User: The site on bacterial small ribosomal subunit protein bS20 poses a mixed chemical problem: a polar, acidic loop lies between helices that expose aromatic, small nonpolar and charged side chains. An antibody Fv has to offer both hydrogen bonding and close packing.

Target: MPHHKSAAKRLKTNERDRQRNIAVKSLLRKRIKEYRSSESPDASQVSHIYSILDRACQKGVIPKSRANRLKSRLSRHAS

Starting Fv: VH: EVQLVESGGGLVQPGGSLRLSCAASGYTNFTKGAHWVRQAPGKGLEWIGGITSWRSEIIFSPKFKGRFTISADTSKNTAYLQMNSLRAEDTAVYYCARQVRYTALAYWGQGTLVTVSS VL: DIQMTQSPSSLSASVGDRVTITCRASSSVSPLFLHWYQQKPGKAPKLLIYSASRLQSGVPSRFSGSRSGTDFTLTISSLQPEDFATYYCQQSSSSSTFGQGTKVEIK

Folding the sequences together gives this model.
Amino acid sequence: MPHHKSAAKRLKTNERDRQRNIAVKSLLRKRIKEYRSSESPDASQVSHIYSILDRACQKGVIPKSRANRLKSRLSRHAS
Amino acid sequence: EVQLVESGGGLVQPGGSLRLSCAASGYTNFTKGAHWVRQAPGKGLEWIGGITSWRSEIIFSPKFKGRFTISADTSKNTAYLQMNSLRAEDTAVYYCARQVRYTALAYWGQGTLVTVSS
Amino acid sequence: DIQMTQSPSSLSASVGDRVTITCRASSSVSPLFLHWYQQKPGKAPKLLIYSASRLQSGVPSRFSGSRSGTDFTLTISSLQPEDFATYYCQQSSSSSTFGQGTKVEIK
Repeated sequence: MPHHKSAAKRLKTNERDRQRNIAVKSLLRKRIKEYRSSESPDASQVSHIYSILDRACQKGVIPKSRANRLKSRLSRHAS
Repeated sequence: EVQLVESGGGLVQPGGSLRLSCAASGYTNFTKGAHWVRQAPGKGLEWIGGITSWRSEIIFSPKFKGRFTISADTSKNTAYLQMNSLRAEDTAVYYCARQVRYTALAYWGQGTLVTVSS
Repeated sequence: DIQMTQSPSSLSASVGDRVTITCRASSSVSPLFLHWYQQKPGKAPKLLIYSASRLQSGVPSRFSGSRSGTDFTLTISSLQPEDFATYYCQQSSSSSTFGQGTKVEIK
């Protein structure tokens, strides 16, 4: 095991985190688009989006305040 | 015009089984978002379970999981409720319904009576 | 499971009265997933209000719904003869739960 982190190891770690964040944000955007285009959105669909938001918030992918604003906006699309 | 028609109700002895059907007309994709609700004589409404519209997942009230199963035949636009190990307290009018937004139940059948009596 | 408790269980009212029915959730329920139904004897329930405050198509404007915290309210601004019925709330957030019903009777 190396005695200290190399510059190459730090770059690989940063790239892994970046790719994970991109994937989470992409999934979130896809599910919100499906929800907004639905003629009959389902409770399970909304719950799924909330689960993604909570997980993303827990992992630091998005701030808690942004997750809460997105939840609020999704609730307002009832009309 | 949307119409939902339940069938298959009747008299059955305790421990028996019965399959209810709900056939839909005037509504494409009825089975995605079909629900079963019952009402015992003189009592309130009780949700049994349904099929979600997004991913067609079967969901149940915990009270009914294990004894009842829900299925659908999309080619016949028909949902089913299989009821096993029936008890006297399962005596009720059984309704099918179709959800709209946020699982509000906008379309209902006329109900079919199930009587569980020895 | 989220339990819905309606109050009152029954009430007597006259034509023209303002009627208020309350449904309280045992834990937080988004207004999106709270709905109101009317049922007359021998008939299937009829959806009145969805997502706490939205009128279903064909429902008269004397019906309205609102939310304050975990309390949801159905109001009939001026009761009509055809409004004597039993009313139910439904929450649908994870599984569905109906309130026990409120019977509105003629005084």

How do they meet?

Expert: All structures and binding effects here are computed predictions, with no laboratory measurement behind them. Binder residues carry H: or L: for the heavy or light chain, target residues have no prefix, and numbering is sequential along each chain.

In CDR-H2, H:Ser53 hydrogen-bonds to Asp42 in the target loop, while H:Trp54 lies across that residue and the adjoining helices. CDR-H3 reaches Tyr35 and the loop around Pro41. In CDR-L1, L:Phe33 covers Ala43 and Val46.

User: A quick check on H:T52D with H:Y102F: gain, loss, or wash?

Expert: A large predicted loss. In the starting design, H:Thr52 rests against Ser44. H:Tyr102 nestles among Tyr35, Pro41, Val46 and Ala78, hydrogen-bonding to Tyr35 and the His77 backbone. Phenylalanine lacks the hydroxyl for such bonds, and aspartate may bring negative charge near Asp42. Either could hurt, but the variant has no reliable modelled placement to check. The starting design remains the parent, the best so far and the basis for the next trial.

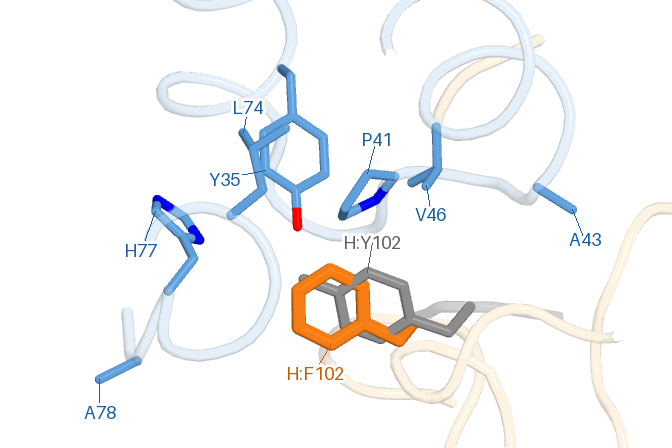
H:Y102F is shown near Tyr35, Pro41 and His77, with the old side chain gray, the new one orange and target residues blue. Throughout, dashed lines are the polar contacts of just the one model drawn; some don't hold up in repeat predictions, and the text doesn't count them.

User: Judge the variant with H:T52Q, H:W54L and H:V100A: does binding drop?

Expert: Yes, predicted binding drops sharply. The parent's H:Trp54 spans Arg31, Asp42, Ser44, Gln45 and His48, whereas H:Val100 only grazes Ser40 and Pro41. Leucine gives up the flat ring, alanine trims a marginal contact, and glutamine needs more room beside Ser44. The new arrangement is uncertain, so the blame cannot be divided.

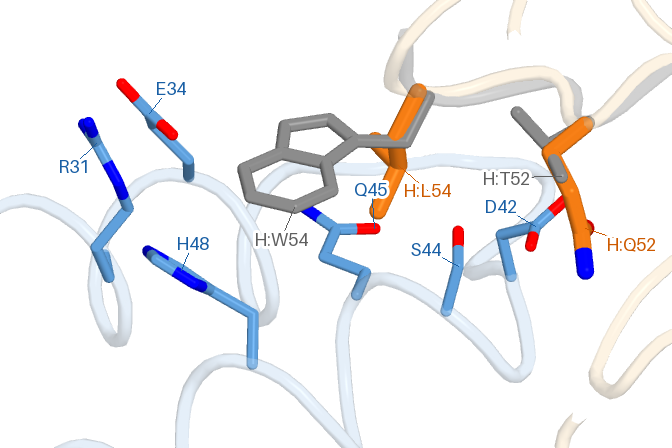
H:W54L and H:T52Q are laid onto the earlier design's pose, near Arg31, Ser44 and Gln45.

User: If the binder carried H:V100Q and L:S30T, would binding get stronger?

Expert: Yes, it is predicted to get stronger. H:Gln100 brushes Ser40 and Pro41 just as valine did. L:Thr30 keeps a faint contact with Ser75 and also skims Tyr50, while H:Tyr102 loses its bond to the His77 backbone. Glutamine may suit the polar surroundings, but the contacts do not explain the gain. Both substitutions enter the parent.

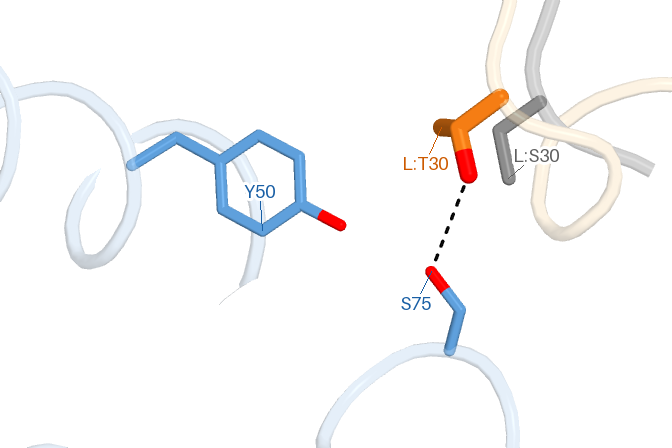
L:S30T is shown beside target Tyr50 and Ser75.

User: Does H:W54H with H:Y102L tend to improve or spoil binding?

Expert: It spoils predicted binding badly, leaving no dependable docking arrangement. In the parent, H:Trp54 covers the patch around Gln45, and H:Tyr102 hydrogen-bonds to Tyr35 and now the Ala78 backbone. Shrinking both large aromatics may remove more contact than this parent can spare.

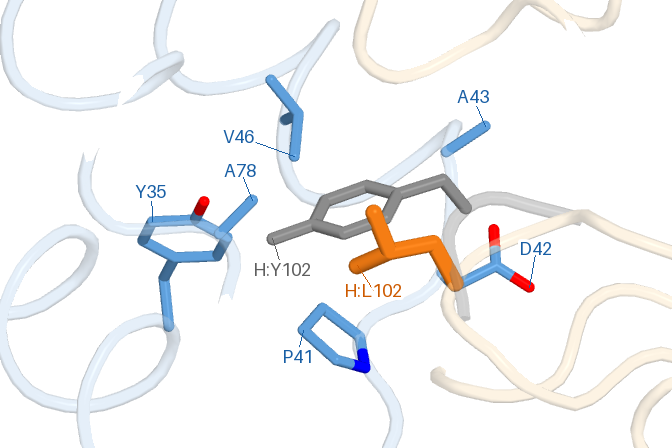
H:Y102L is laid onto the earlier design's pose, among Tyr35, Pro41, Val46 and Ala78.

User: Summarise the binding consequence of H:W54H with L:T30L.

Expert: Reduced binding is predicted. H:His54 contacts Gln45 and bonds through its backbone to Asp42, but lacks tryptophan's reach to Arg31, Ser44 and His48. L:Leu30 settles against Tyr50, a good match of nonpolar chain and aromatic ring. Elsewhere, contacts form with His77, while packing on Ala78 and the H:Arg101 backbone bond to Ser40 are lost. The losses seem to outweigh the gains, and the parent stays.

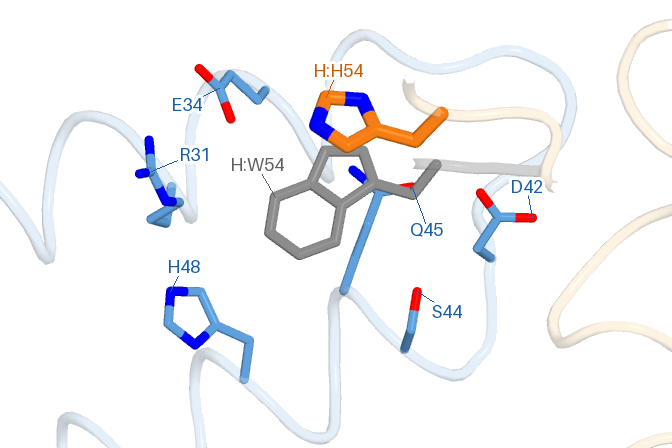
H:W54H is shown with Arg31, Asp42, Ser44, Gln45 and His48.

User: How do H:W54H and L:S95T affect recognition of the target?

Expert: Predicted recognition suffers greatly. Tryptophan's broad surface is again removed, while L:Ser95, in CDR-L3, has no lasting target contact to lose. Threonine's extra methyl could alter that loop, but without a trustworthy complex the cause stays open. Neither substitution is kept.

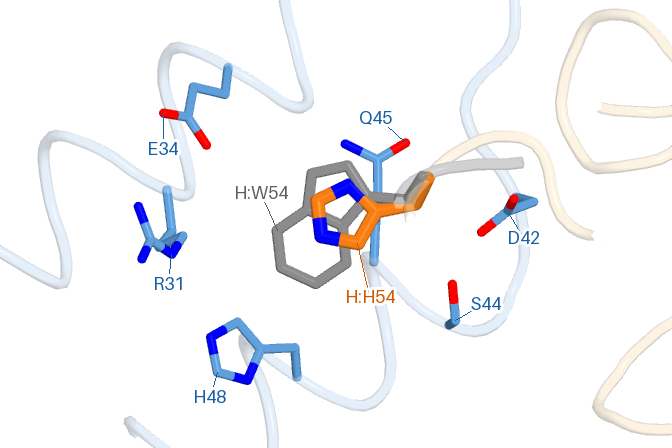
H:W54H is shown near Asp42, Gln45 and His48.

User: Gain, loss, or wash for H:Q100A, H:Y102L and L:S92N?

Expert: A large predicted loss, with no well-defined binding mode. H:Gln100 sits at the fringe of Ser40 and Pro41, and L:Ser92 in CDR-L3 just reaches Ala43. Replacing H:Tyr102 puts the most direct contact at risk, since leucine has neither ring nor hydroxyl, but this trial does not isolate it.

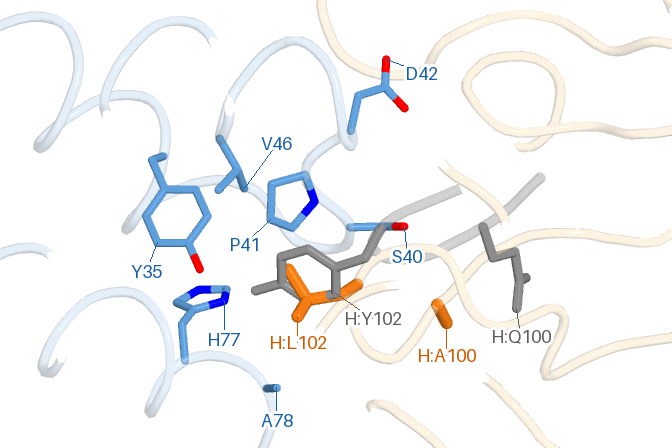
H:Y102L and H:Q100A are shown with Tyr35, Ser40, Pro41 and Ala78.

User: Judge H:W54H with L:V29I: does binding drop?

Expert: Yes, it drops steeply in the prediction, and the binder cannot be placed with confidence. L:Val29 makes no regular target contact, so any effect of the larger isoleucine is probably indirect, through the shape of CDR-L1. Every histidine variant of this parent has fared worse, suggesting that it depends on tryptophan's wider packing, although another substitution is always present.

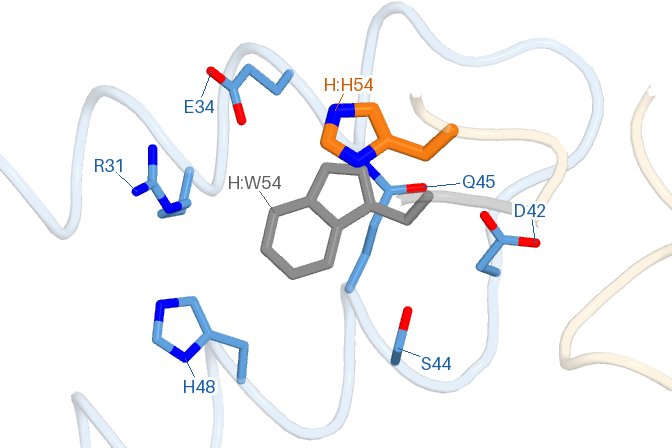
H:W54H is shown among Arg31, Glu34, Ser44 and Gln45.

User: If the binder carried L:L32S and L:R54Y, would it bind more strongly?

Expert: No, it is expected to bind far more weakly. Both parent residues hold the target's C-terminal end. L:Leu32 lies against Ser75 and Ala78, and L:Arg54, in CDR-L2, contacts Ser79 and hydrogen-bonds to the Ala78 backbone. Serine offers less nonpolar surface, and rigid tyrosine is a poor mimic of arginine's flexible donor group. That hold may be lost, though no reliable structure emerges to confirm it.

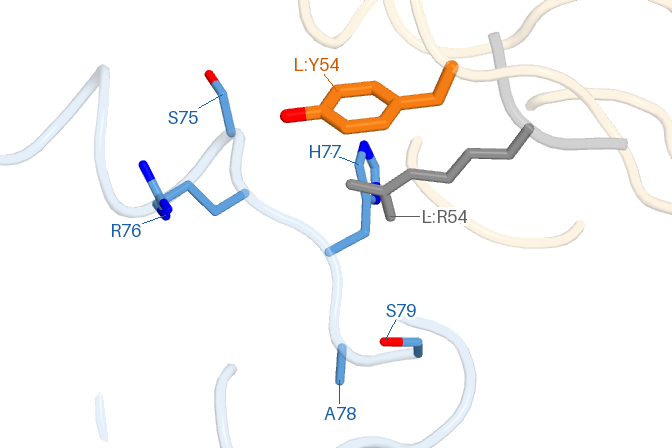
L:R54Y is shown beside His77, Ala78 and Ser79.

User: Do H:Y102L, H:T103G and L:T30L together improve or spoil binding?

Expert: They improve predicted binding. H:Leu102 keeps the packing and backbone hydrogen bond with Pro41 but gives up tyrosine's other contacts. H:Gly103 loses threonine's bond to the Ala43 backbone, and L:Leu30 turns a glancing contact with Tyr50 into real packing. H:Arg98 and H:Gln99 gain hydrogen bonds to Ser40, while the bonds from H:Gln99 to Asp42 and from H:Arg101 to Ser40 disappear.

H:Y102L and L:T30L each appear in earlier losses, so context seems to matter. Glycine may let CDR-H3 resettle against the target loop, but its share is not isolated. All three substitutions pass into the parent.

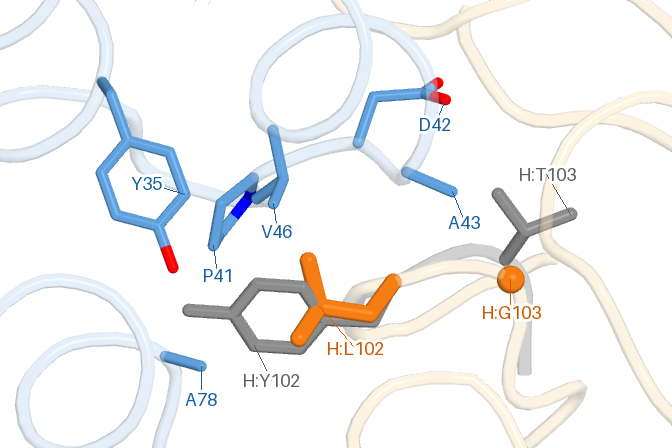
H:Y102L and H:T103G are shown with Tyr35, Pro41 and Ala43.

User: Summarise what H:W54E, H:L102Y and L:L30Y do to binding.

Expert: Greatly reduced binding is predicted, and the binder shifts on the target. H:Glu54 leaves tryptophan's patch and hydrogen-bonds to Ser38 and the Glu39 backbone, while H:Ser53 loses its backbone bond and packing with Asp42. H:Tyr102 bonds to Tyr35 and L:Tyr30 covers Val46 and Tyr50, yet these contacts do not rescue the design. A carboxylate near Asp42 may push CDR-H2 out of place. The parent is unchanged.

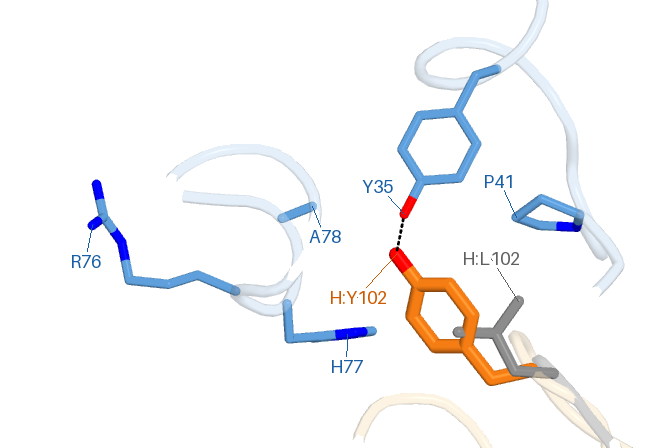
H:L102Y is shown near Tyr35, Pro41 and His77, with the old binder laid onto the new pose.

User: What is the effect of H:W54Y and H:Q99R on recognition?

Expert: Modelled recognition suffers severely. The parent's H:Gln99 hydrogen-bonds to both the side chain and backbone of Ser40. Its amide can donate and accept, whereas arginine's longer side chain only donates. Tyrosine stays aromatic but may fit the Gln45 patch differently from tryptophan. With the variant's placement unresolved, either explanation is possible.

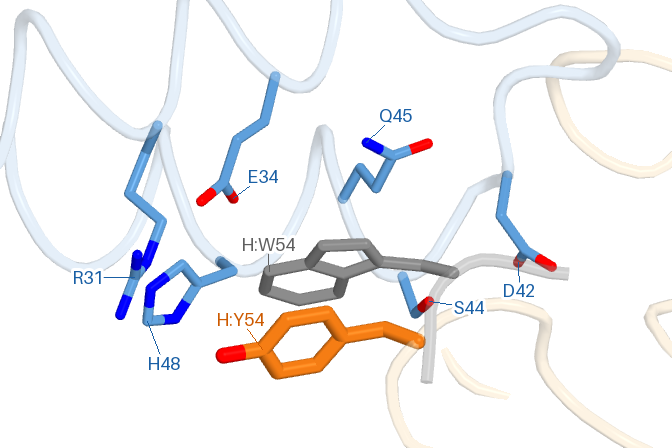
H:W54Y is laid onto the earlier design's pose, near Arg31, Gln45 and His48.

User: A quick check on H:W54H with L:Y50L: gain, loss, or wash?

Expert: A predicted gain. H:His54 keeps only the Gln45 part of tryptophan's packing, and its backbone bonds to Asp42. New hydrogen bonds join H:Ser53 to the Ser40 backbone, H:Gln99 to Asp42, and H:Arg101 to Tyr35. The framework residue L:Tyr50 has no persistent target contact, and neither does its replacement.

The smaller histidine may suit the altered CDR-H3, or L:Leu50 may help indirectly by changing how the loops are supported. The trial cannot separate these possibilities, and both substitutions join the parent.

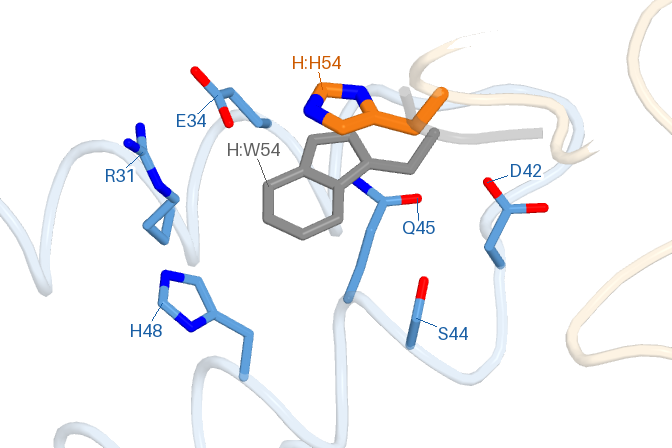
H:W54H is shown with Asp42, Ser44, Gln45 and His48.

User: Judge L:R54L with L:S92L: does binding drop?

Expert: Yes, predicted binding drops. L:Leu54 loses arginine's bond to the Ala78 backbone and its contact with Ser79. L:Leu92 presses against Ala43, which serine hardly reaches, and some packing appears elsewhere. The added nonpolar contact apparently fails to repay the lost polar anchor, although leucine at L:92 could carry its own cost. The parent stays.

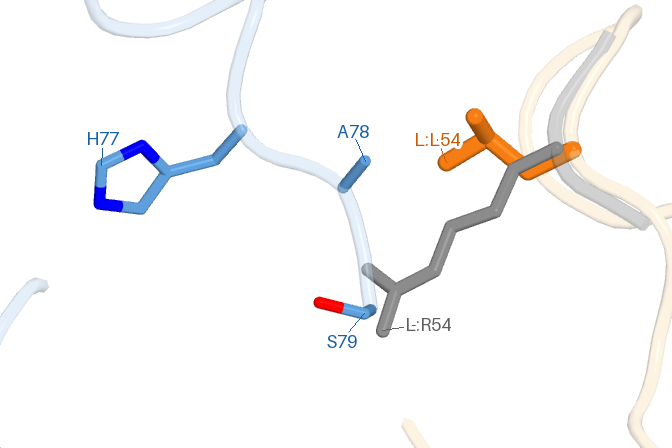
L:R54L is shown beside His77, Ala78 and Ser79.

User: If the binder carried H:H54W and H:L102Y, would binding get stronger?

Expert: No, it is predicted to weaken instead. The original aromatics recover broad contacts: H:Trp54 adds Arg31, Ser44 and His48, and H:Tyr102 adds Tyr35, Val46 and Ala78. However, H:Ser53 loses its bond to the Ser40 backbone, and H:Gln99 loses those to Asp42 and the Pro41 backbone. In this setting, the larger rings may hinder close hydrogen bonding to the loop. Neither is carried forward.

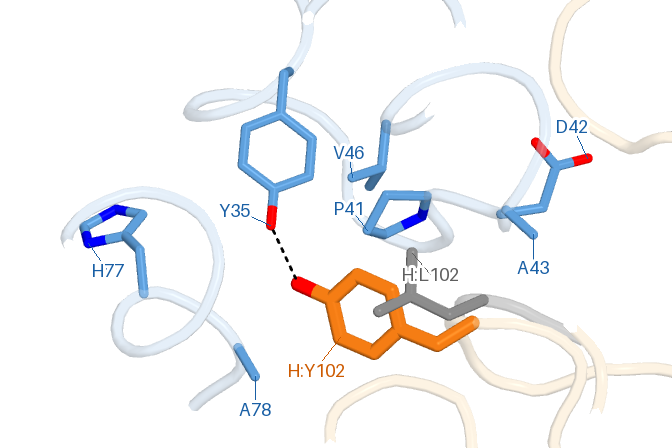
H:L102Y is shown among Tyr35, Pro41, Val46 and Ala78.

User: Which design is best overall?

Expert: The current parent, which differs from the start by H:W54H, H:V100Q, H:Y102L, H:T103G, L:S30L and L:Y50L. It is predicted to bind far better than the starting design, with moderate confidence in its modelled interface.

Final Fv: VH: EVQLVESGGGLVQPGGSLRLSCAASGYTNFTKGAHWVRQAPGKGLEWIGGITSHRSEIIFSPKFKGRFTISADTSKNTAYLQMNSLRAEDTAVYYCARQQRLGALAYWGQGTLVTVSS VL: DIQMTQSPSSLSASVGDRVTITCRASSSVLPLFLHWYQQKPGKAPKLLILSASRLQSGVPSRFSGSRSGTDFTLTISSLQPEDFATYYCQQSSSSSTFGQGTKVEIK

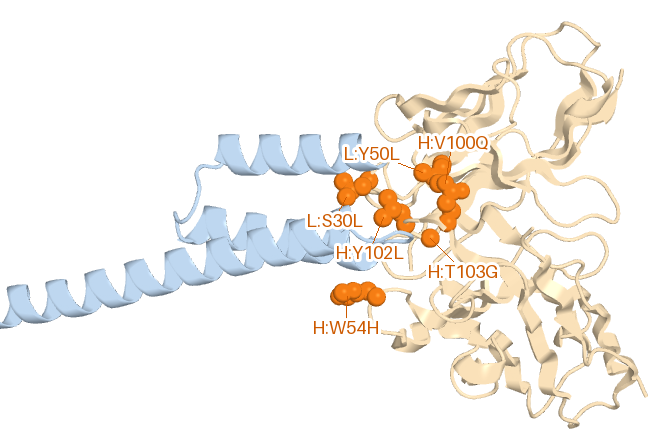
The whole final complex is shown with the target pale blue, the binder pale orange and side chains that differ from the start as orange spheres.

User: What does this target want from a binder?

Expert: The predictions favor close hydrogen bonding to Ser40, Pro41 and Asp42. It comes from a small hydroxyl at H:Ser53, a donor at H:Arg98, an amide at H:Gln99 and the surrounding heavy-chain backbone. H:His54 against Gln45 and H:Leu102 against Pro41 are preferred together over the larger aromatics in a design with H:Gly103, L:Leu30 and L:Leu50. Without that setting, the same pair fares badly.

Around the loop, the favored design puts nonpolar side chains on the helices: L:Leu30 on Tyr50, L:Leu32 on Ser75, and L:Phe33 on Ala43 and Val46. The long donors H:Arg101 and L:Arg54 reach the Ala78 backbone, and H:Arg101 also bonds to Tyr35.

The predictions disfavor variants with acidic residues at H:52 or H:54, arginine at H:99, serine at L:32, or a replacement for L:Arg54. Every trial combines substitutions, so these preferences are inferred from combinations and may change with the parent.